Interface edits in a minibinder against UPF0122 protein HNR45_001064

The target was UPF0122 protein HNR45_001064 from Negativicoccus succinicivorans: MELKKLVWHGELLATYGALLAERPRQCMELYYNDDYTLAEIADRLGVSRQAVHDNLQRALRDLEQYEAALKLVEDQKRRREVMARMEGDLPPAFLQKWQTEWKILSGKESTWHLKV

The starting design was a three-helix minibinder of 65 residues: SSFEEIIDDLAKMVLQEVLVGGLNWSPEEIKDAVKRFASIFIGEELSEEEKRMVDEKVDELLSFI

A model of the two together, with the target as the first chain:
């Protein structure tokens, strides 16, 4: 149960992190991505432990608000599966065409094939 | 699912890729991408009304950020 919550917060950060204010984002990245303690984050950023805690709580509140409005993470697996299964009526995978077009439009590889 | 549901899914997929990738895309670039993927998904060019549906959906999503 606690692992699923940790994973959930990590997915929210990975998706919406660019929308966070700088200090809340820095705190979240150190805590969730780099496994820093609050004390270590406080020392690294030159702020109090209470300020780190407040920044983490602000960031989580903002991430949850973005997800409540947008739902990008909640249903992403379902959306990927629906799009992949629709290929039965089309030539090879809509997701393959997605990868090709995304690369053309963005210059980057799509994240849709990032798996274990 | 209806065209509205398809547009909702595709717009969210594009927005998610933009956010995760750290891309500095304009609303117009996002709308253009969603229109391209919608046309590919349904196998035909979008009508003008379908294009407006995309524009409205993207504007709605962006209003939350």
């Amino acid at each position: 149960m606690e692992l699923k919550k940790l994973v959930w917060h990590g997915e929210l950060l990975a998706t919406y992190g660019a929308l966070l204010a700088e200090r809340p984002r820095q705190c979240m990245e150190l805590y969730y991505n780099d496994d820093y303690t609050l004390a270590e984050i406080a020392d690294r950023l030159g702020v109090s432990r209470q300020a780190v805690h407040d920044n983490l709580q602000r960031a989580l509140r903002d991430l949850e608000q973005y997800e409540a409005a947008l739902k990008l993470v909640e249903d992403q697996k379902r959306r990927r599966e629906v799009m992949a299964r629709m290929e039965g009526d089309l030539p090879p995978a809509f997701l393959q065409k997605w990868q090709t077009e995304w690369k053309i439009l963005s210059g980057k590889e799509s994240t849709w094939h990032l798996k274990v | 699912s209806s065209f509205e549901e398809i547009i909702d899914d595709l717009a969210k997929m594009v927005l998610q890729e933009v956010l995760v990738g750290g891309l500095n895309w304009s609303p117009e670039e996002i709308k253009d991408a969603v229109k391209r993927f919608a046309s590919i998904f349904i196998g035909e060019e979008l009508s003008e009304e379908e294009k407006r549906m995309v524009d409205e959906k993207v504007d709605e999503l962006l209003s939350f950020i």

The site was mostly helical. Binder helix 1 lay against target Leu19, Leu72, Gln76, Arg79, Trp98 and Trp102. Helix 2 covered a largely hydrophobic surface around target Phe94 and Leu105, and helix 3 reached target Ala69 and Leu70. None of these binders was made or assayed; all structures and outcomes were computed. Below, residues belong to the binder unless marked as the target's, and the reference is the best design at that point.

Gly21Gln + Glu44Arg was predicted to be advantageous and became the reference. At the end of helix 1, Gln21 kept glycine's backbone hydrogen bond to target Lys108 and added hydrogen bonds to target Trp102 and the backbone of target Glu109. Loop position 44 made no lasting contact in either form, so glutamine's polar reach was the likelier explanation, although the edits were not separated.

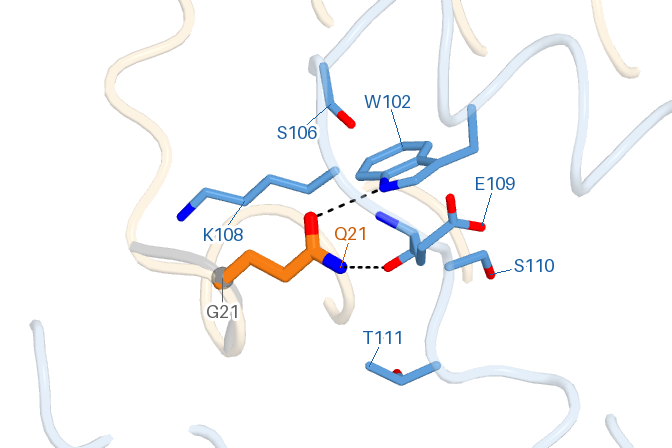
Gly21Gln, with the old residue in gray, the new side chain in orange and target residues, including Trp102, Lys108 and Glu109, in blue. The close-ups each come from a single predicted structure, whose polar contacts are dashed; a bond that most other predictions lack is treated as absent in the text.

Asp9Trp + Phe37Arg was predicted to be tolerated, without a gain, and was not kept. In helix 1, Trp9 traded a salt bridge with target Arg78 for packing against target Val82, Met83, Met86 and Trp98. In helix 2, Arg37 left target Trp98 and Leu105 but formed a salt bridge with target Glu101. These opposite trades may have cancelled.

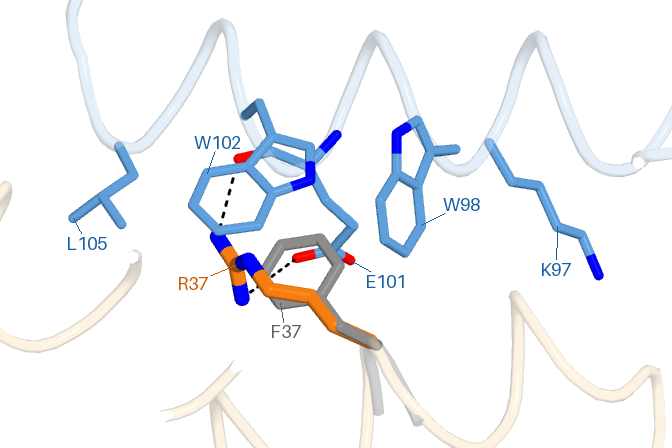
Phe37Arg beside target Trp98, Glu101, Trp102 and Leu105.

Gln16Met + Phe64Arg produced a large predicted loss. Met16 stayed against target Thr15 and Leu72 but lacked glutamine's hydrogen bond to target Gln76. In helix 3, Arg64 kept phenylalanine's partners, target Ala69 and Leu70, and hydrogen-bonded to the former's backbone. Either the missing bond or a charge on this nonpolar patch could have been responsible.

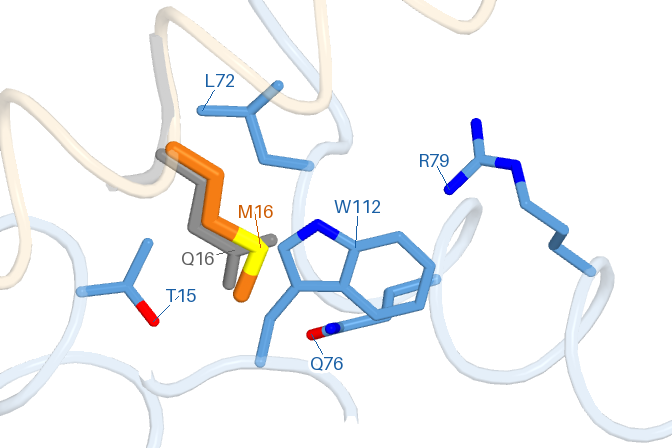
Gln16Met among target Thr15, Leu72 and Gln76.

Predicted affinity decreased sharply with Met13Gln + Glu17Ala, both in helix 1. Glu17 had hydrogen-bonded to target Ser110, Thr111 and Trp112, whereas alanine only touched target Trp102. Gln13 gained a hydrogen bond to target Arg79 but left target Met83. Removing polar bonds and placing an amide among aromatic rings were both plausible costs.

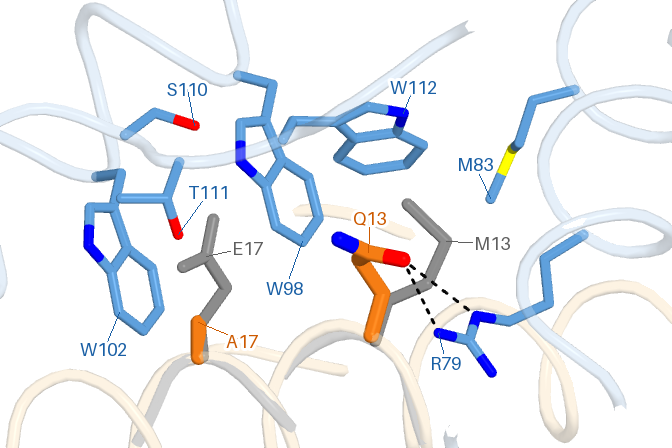
Met13Gln + Glu17Ala with target Arg79, Trp98, Trp102, Ser110, Thr111 and Trp112.

Gln16His alone was a far poorer predicted binder. Histidine retained target Thr15 but lost the packing against target Leu72 and the hydrogen bond to target Gln76. In this setting, the rigid ring apparently could not reach the partners of the flexible amide.

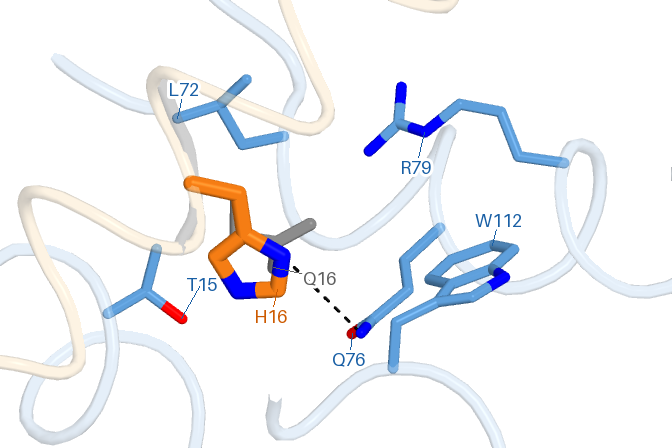
Gln16His near target Thr15, Leu72 and Gln76.

Leu19Val + Phe64Asp was predicted to be severely damaging. The shorter Val19 in helix 1 still met target Tyr16 and Leu19, while Asp64 lost target Leu70, and Gln16 no longer bonded to target Gln76. Both edits removed hydrophobic bulk, which may have loosened this side of the interface.

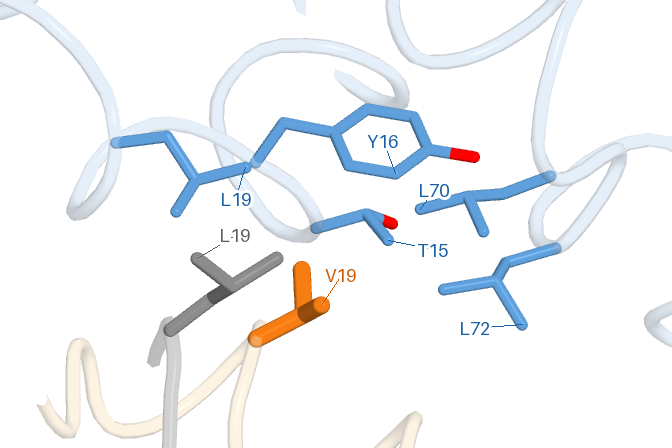
Leu19Val facing target Tyr16, Leu19, Leu70 and Leu72.

Glu50Asp was neutral in the prediction and was not carried forward. Neither acid at this helix 3 position engaged the target consistently, which probably explained the indifference to length.

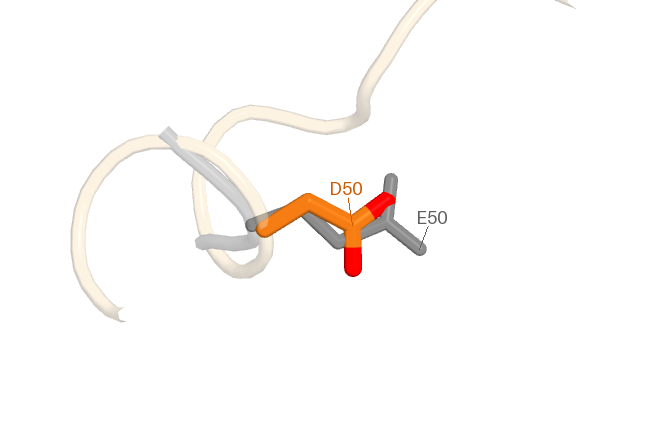
Glu50Asp, with no target residue near enough to be drawn.

Asp9Pro + Leu61Pro came out far behind in the prediction. Pro9 touched target Arg79 and Met83 but forfeited the salt bridge to target Arg78, and Pro61 only grazed target Leu70, where leucine had packed. Proline lacks a backbone amide hydrogen, so helices 1 and 3 may also have been destabilized.

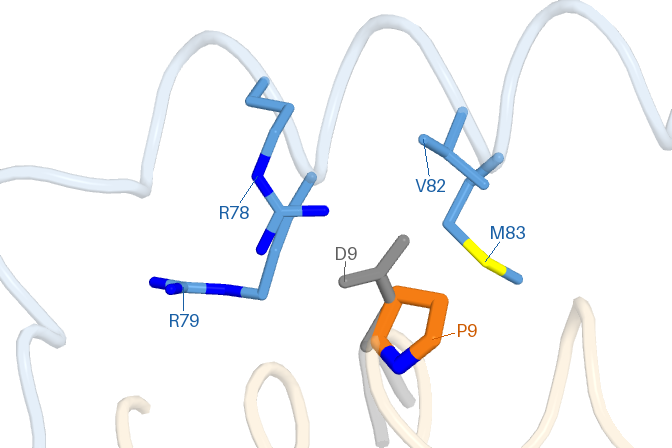
Asp9Pro next to target Arg78, Arg79 and Met83.

Gln16Arg + Ala33Leu gave a predicted loss. Leu33 in helix 2 rested on target Leu105, which alanine had scarcely reached, but Arg16 lost target Thr15 and the hydrogen bond to target Gln76. The binder shifted, and Met13 and Val14 parted from target Trp98, suggesting that the added bulk came at the expense of existing packing.

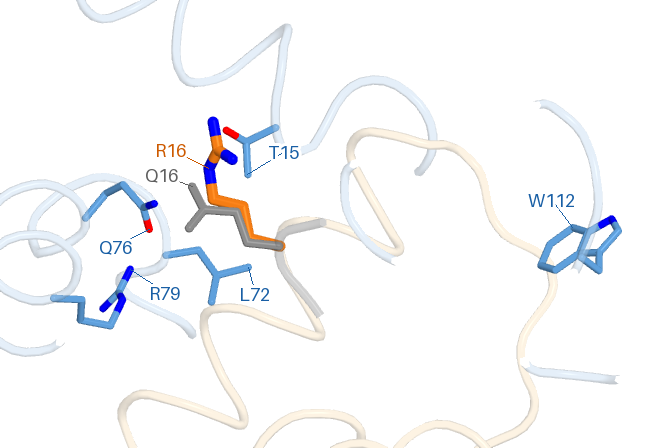
Gln16Arg with target Thr15, Leu72, Gln76 and Arg79.

The mutant Lys12Val + Leu19Tyr + Gln21His + Trp25Leu was a much poorer predicted binder. The replaced residues had spanned the site, from target Tyr16 and Leu72 to target Trp102 and Leu105. The mutant could not be placed reliably on the target, so its contacts offered no explanation.

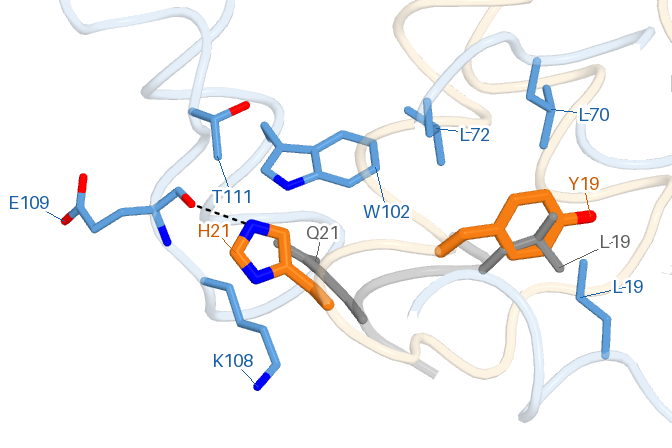
Leu19Tyr + Gln21His with target Leu19, Leu72, Trp102 and Lys108.

With Phe41Ile, predicted affinity increased, and this mutant became the reference. In helix 2, phenylalanine had lain against target Met83, Met86 and Phe94; isoleucine met target Met86, Leu90 and Trp98. Ile6 and Leu10 gained contacts with target Met86 and Trp98, respectively, while Met13 and Val14 left that tryptophan. The smaller, branched side chain apparently allowed a favorable repacking of this hydrophobic cluster.

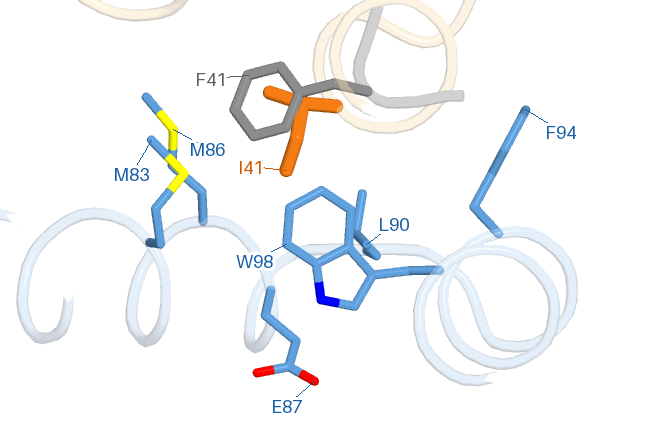
Phe41Ile among target Met83, Met86, Leu90, Phe94 and Trp98.

Gln16Lys + Trp25Lys + Ala38Val + Ile41Phe fell behind the new reference in the prediction. Lys16 preserved glutamine's contacts but brought a positive charge near target Arg79. Loop residue 25 still touched target Leu105, and position 38 stayed out of the interface. Phe41 exchanged target Leu90 for target Val82. Charge repulsion and the reversal at position 41 were both possible causes.

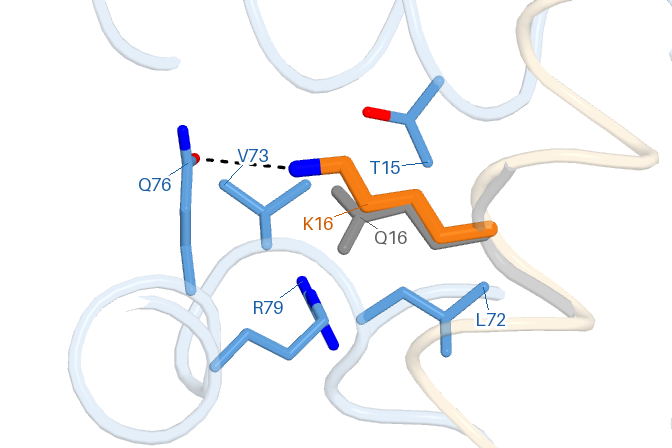
Gln16Lys beside target Thr15, Leu72, Gln76 and Arg79.

A large predicted loss followed Lys12Arg + Leu19Tyr. In helix 1, Arg12 kept lysine's packing and hydrogen-bonded to the backbone of target Leu70, but its charge lay close to target Arg79. Tyr19 exchanged target Tyr16 for target Leu72. Repulsion or an ill-fitting ring might have outweighed the new bond.

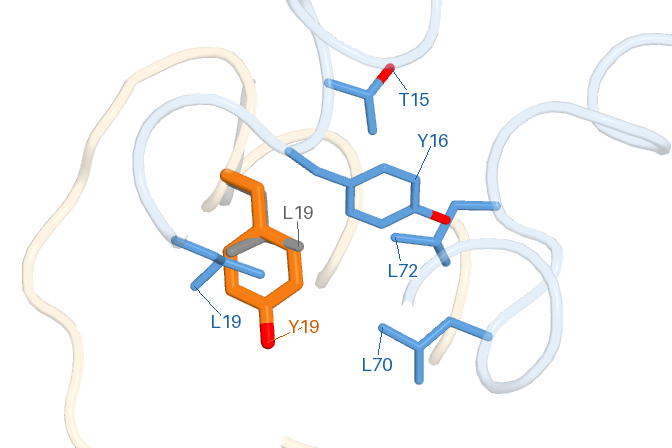
Leu19Tyr facing target Tyr16, Leu19 and Leu72.

Leu10Asn + Gln16His + Trp25Lys + Ile41Phe came out ahead in the prediction and became the reference. Asn10 in helix 1 gave up target Met83 and Trp98, and His16 lay against target Leu72 and Gln76 without glutamine's hydrogen bond. Lys25 retained target Leu105, Phe41 moved onto target Phe94, and Asp9 gained a backbone hydrogen bond with target Arg79. These contacts did not readily explain the gain. Gln16His had been damaging alone, and Trp25Lys + Ile41Phe had been part of a losing mutant, so their effects probably depended on the surrounding sequence.

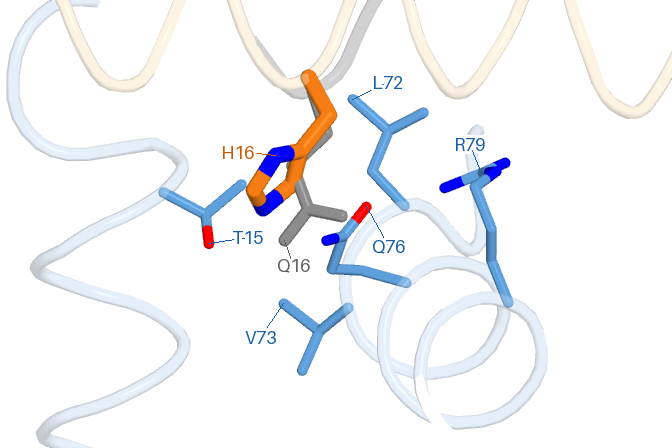
Gln16His with target Thr15, Leu72, Val73, Gln76 and Arg79.

Val14Tyr + Val18Phe, both in helix 1, was predicted to be strongly damaging. Position 14 moved from target Leu105 to target Trp102, while Phe18 settled on target Leu105, which Val18 had only brushed. Glu17 lost its contact with that leucine. The added rings may have crowded this face of the helix.

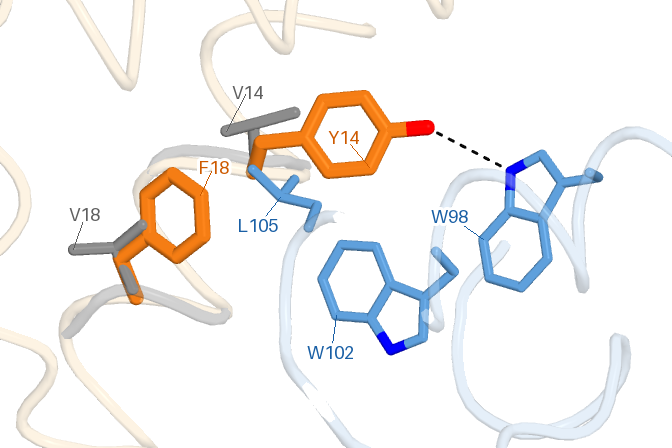
Val14Tyr + Val18Phe near target Trp98, Trp102 and Leu105.

Predicted affinity decreased with Met13Val + Val14Ile + Ile40Tyr + Phe41Trp. Val13 lost target Trp98 but reached target Met83 and Trp112, and Ile14 stayed on target Leu105. In helix 2, Tyr40 gained target Trp98, and Trp41 turned to target Val82, Met83 and Met86; both left target Phe94. With so much packing exchanged, no single cause stood out.

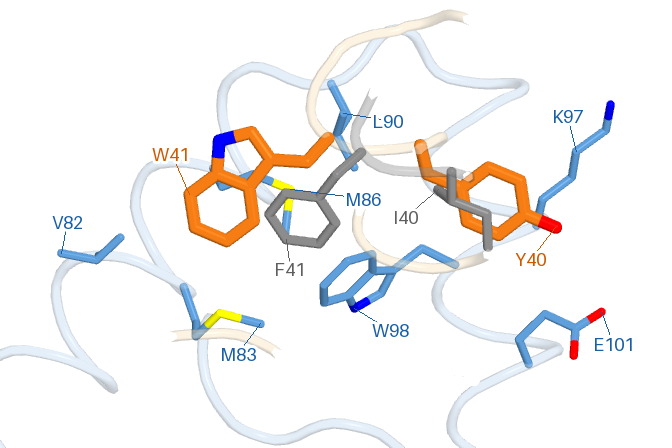
Ile40Tyr + Phe41Trp with target Val82, Met83, Met86, Lys97, Trp98 and Glu101.

Met13Gly caused a large predicted loss. Methionine had packed against target Arg79, Trp98 and Trp102, whereas glycine made only glancing contact, and Asp9 lost its salt bridge to target Arg79. Removing the side chain probably left a cavity and may have weakened helix 1.

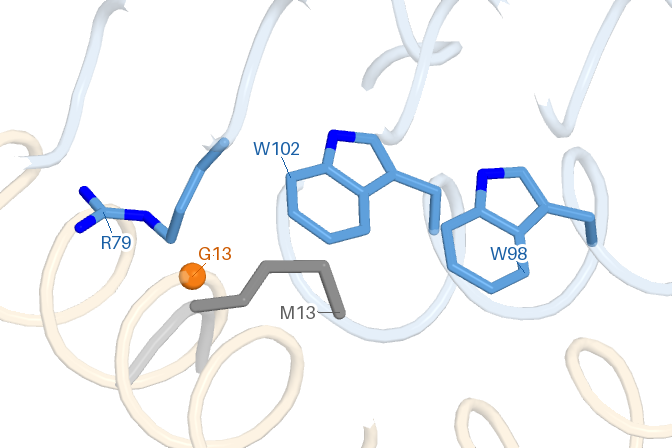
Met13Gly beside target Arg79, Trp98 and Trp102.

Phe37Met was a poorer predicted binder than the reference. Methionine kept target Trp98 and Trp102 but lost target Glu101. A flexible chain presumably covered this aromatic surface less well than a flat ring, and it lacked the salt bridge that arginine had offered here.

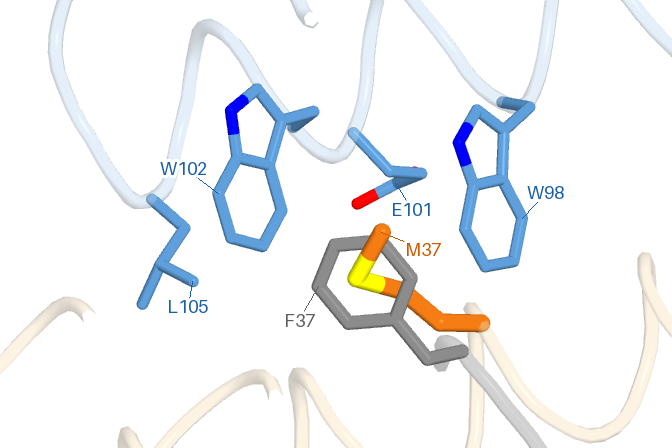
Phe37Met against target Trp98, Glu101, Trp102 and Leu105.

The best design carried Leu10Asn + Gln16His + Gly21Gln + Trp25Lys + Glu44Arg, with position 41 restored to phenylalanine. It was a far better predicted binder than the start, with a confidently modelled interface, and had this sequence: SSFEEIIDDNAKMVLHEVLVQGLNKSPEEIKDAVKRFASIFIGRELSEEEKRMVDEKVDELLSFI

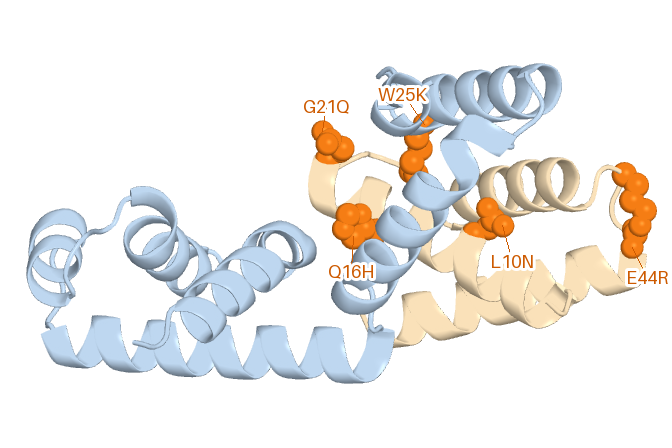
The final complex, with the target in pale blue, the binder in pale orange and side chains that differ from the start as orange spheres.

Overall, the predictions favored a hydrophobic center against target Trp98 and Trp102, with a long nonpolar side chain at binder position 13 and phenylalanine over methionine at 37. Position 41 suited a hydrophobic residue: isoleucine won the direct comparison, although the best design held phenylalanine. Position 16, facing target Leu72 and Gln76, suited glutamine and accepted histidine only alongside other edits.

On the less direct evidence of combined edits, the predictions also favored nonpolar Leu19, Leu61 and Phe64 over target Tyr16, Leu19 and Leu70, and hydrogen-bonding side chains at binder positions 17 and 21, near target Ser106 and Lys108. They argued against glycine at 13, proline within the helices, aromatic bulk at 19 or at 14 and 18 together, positive charge at 16, and either charge at 64.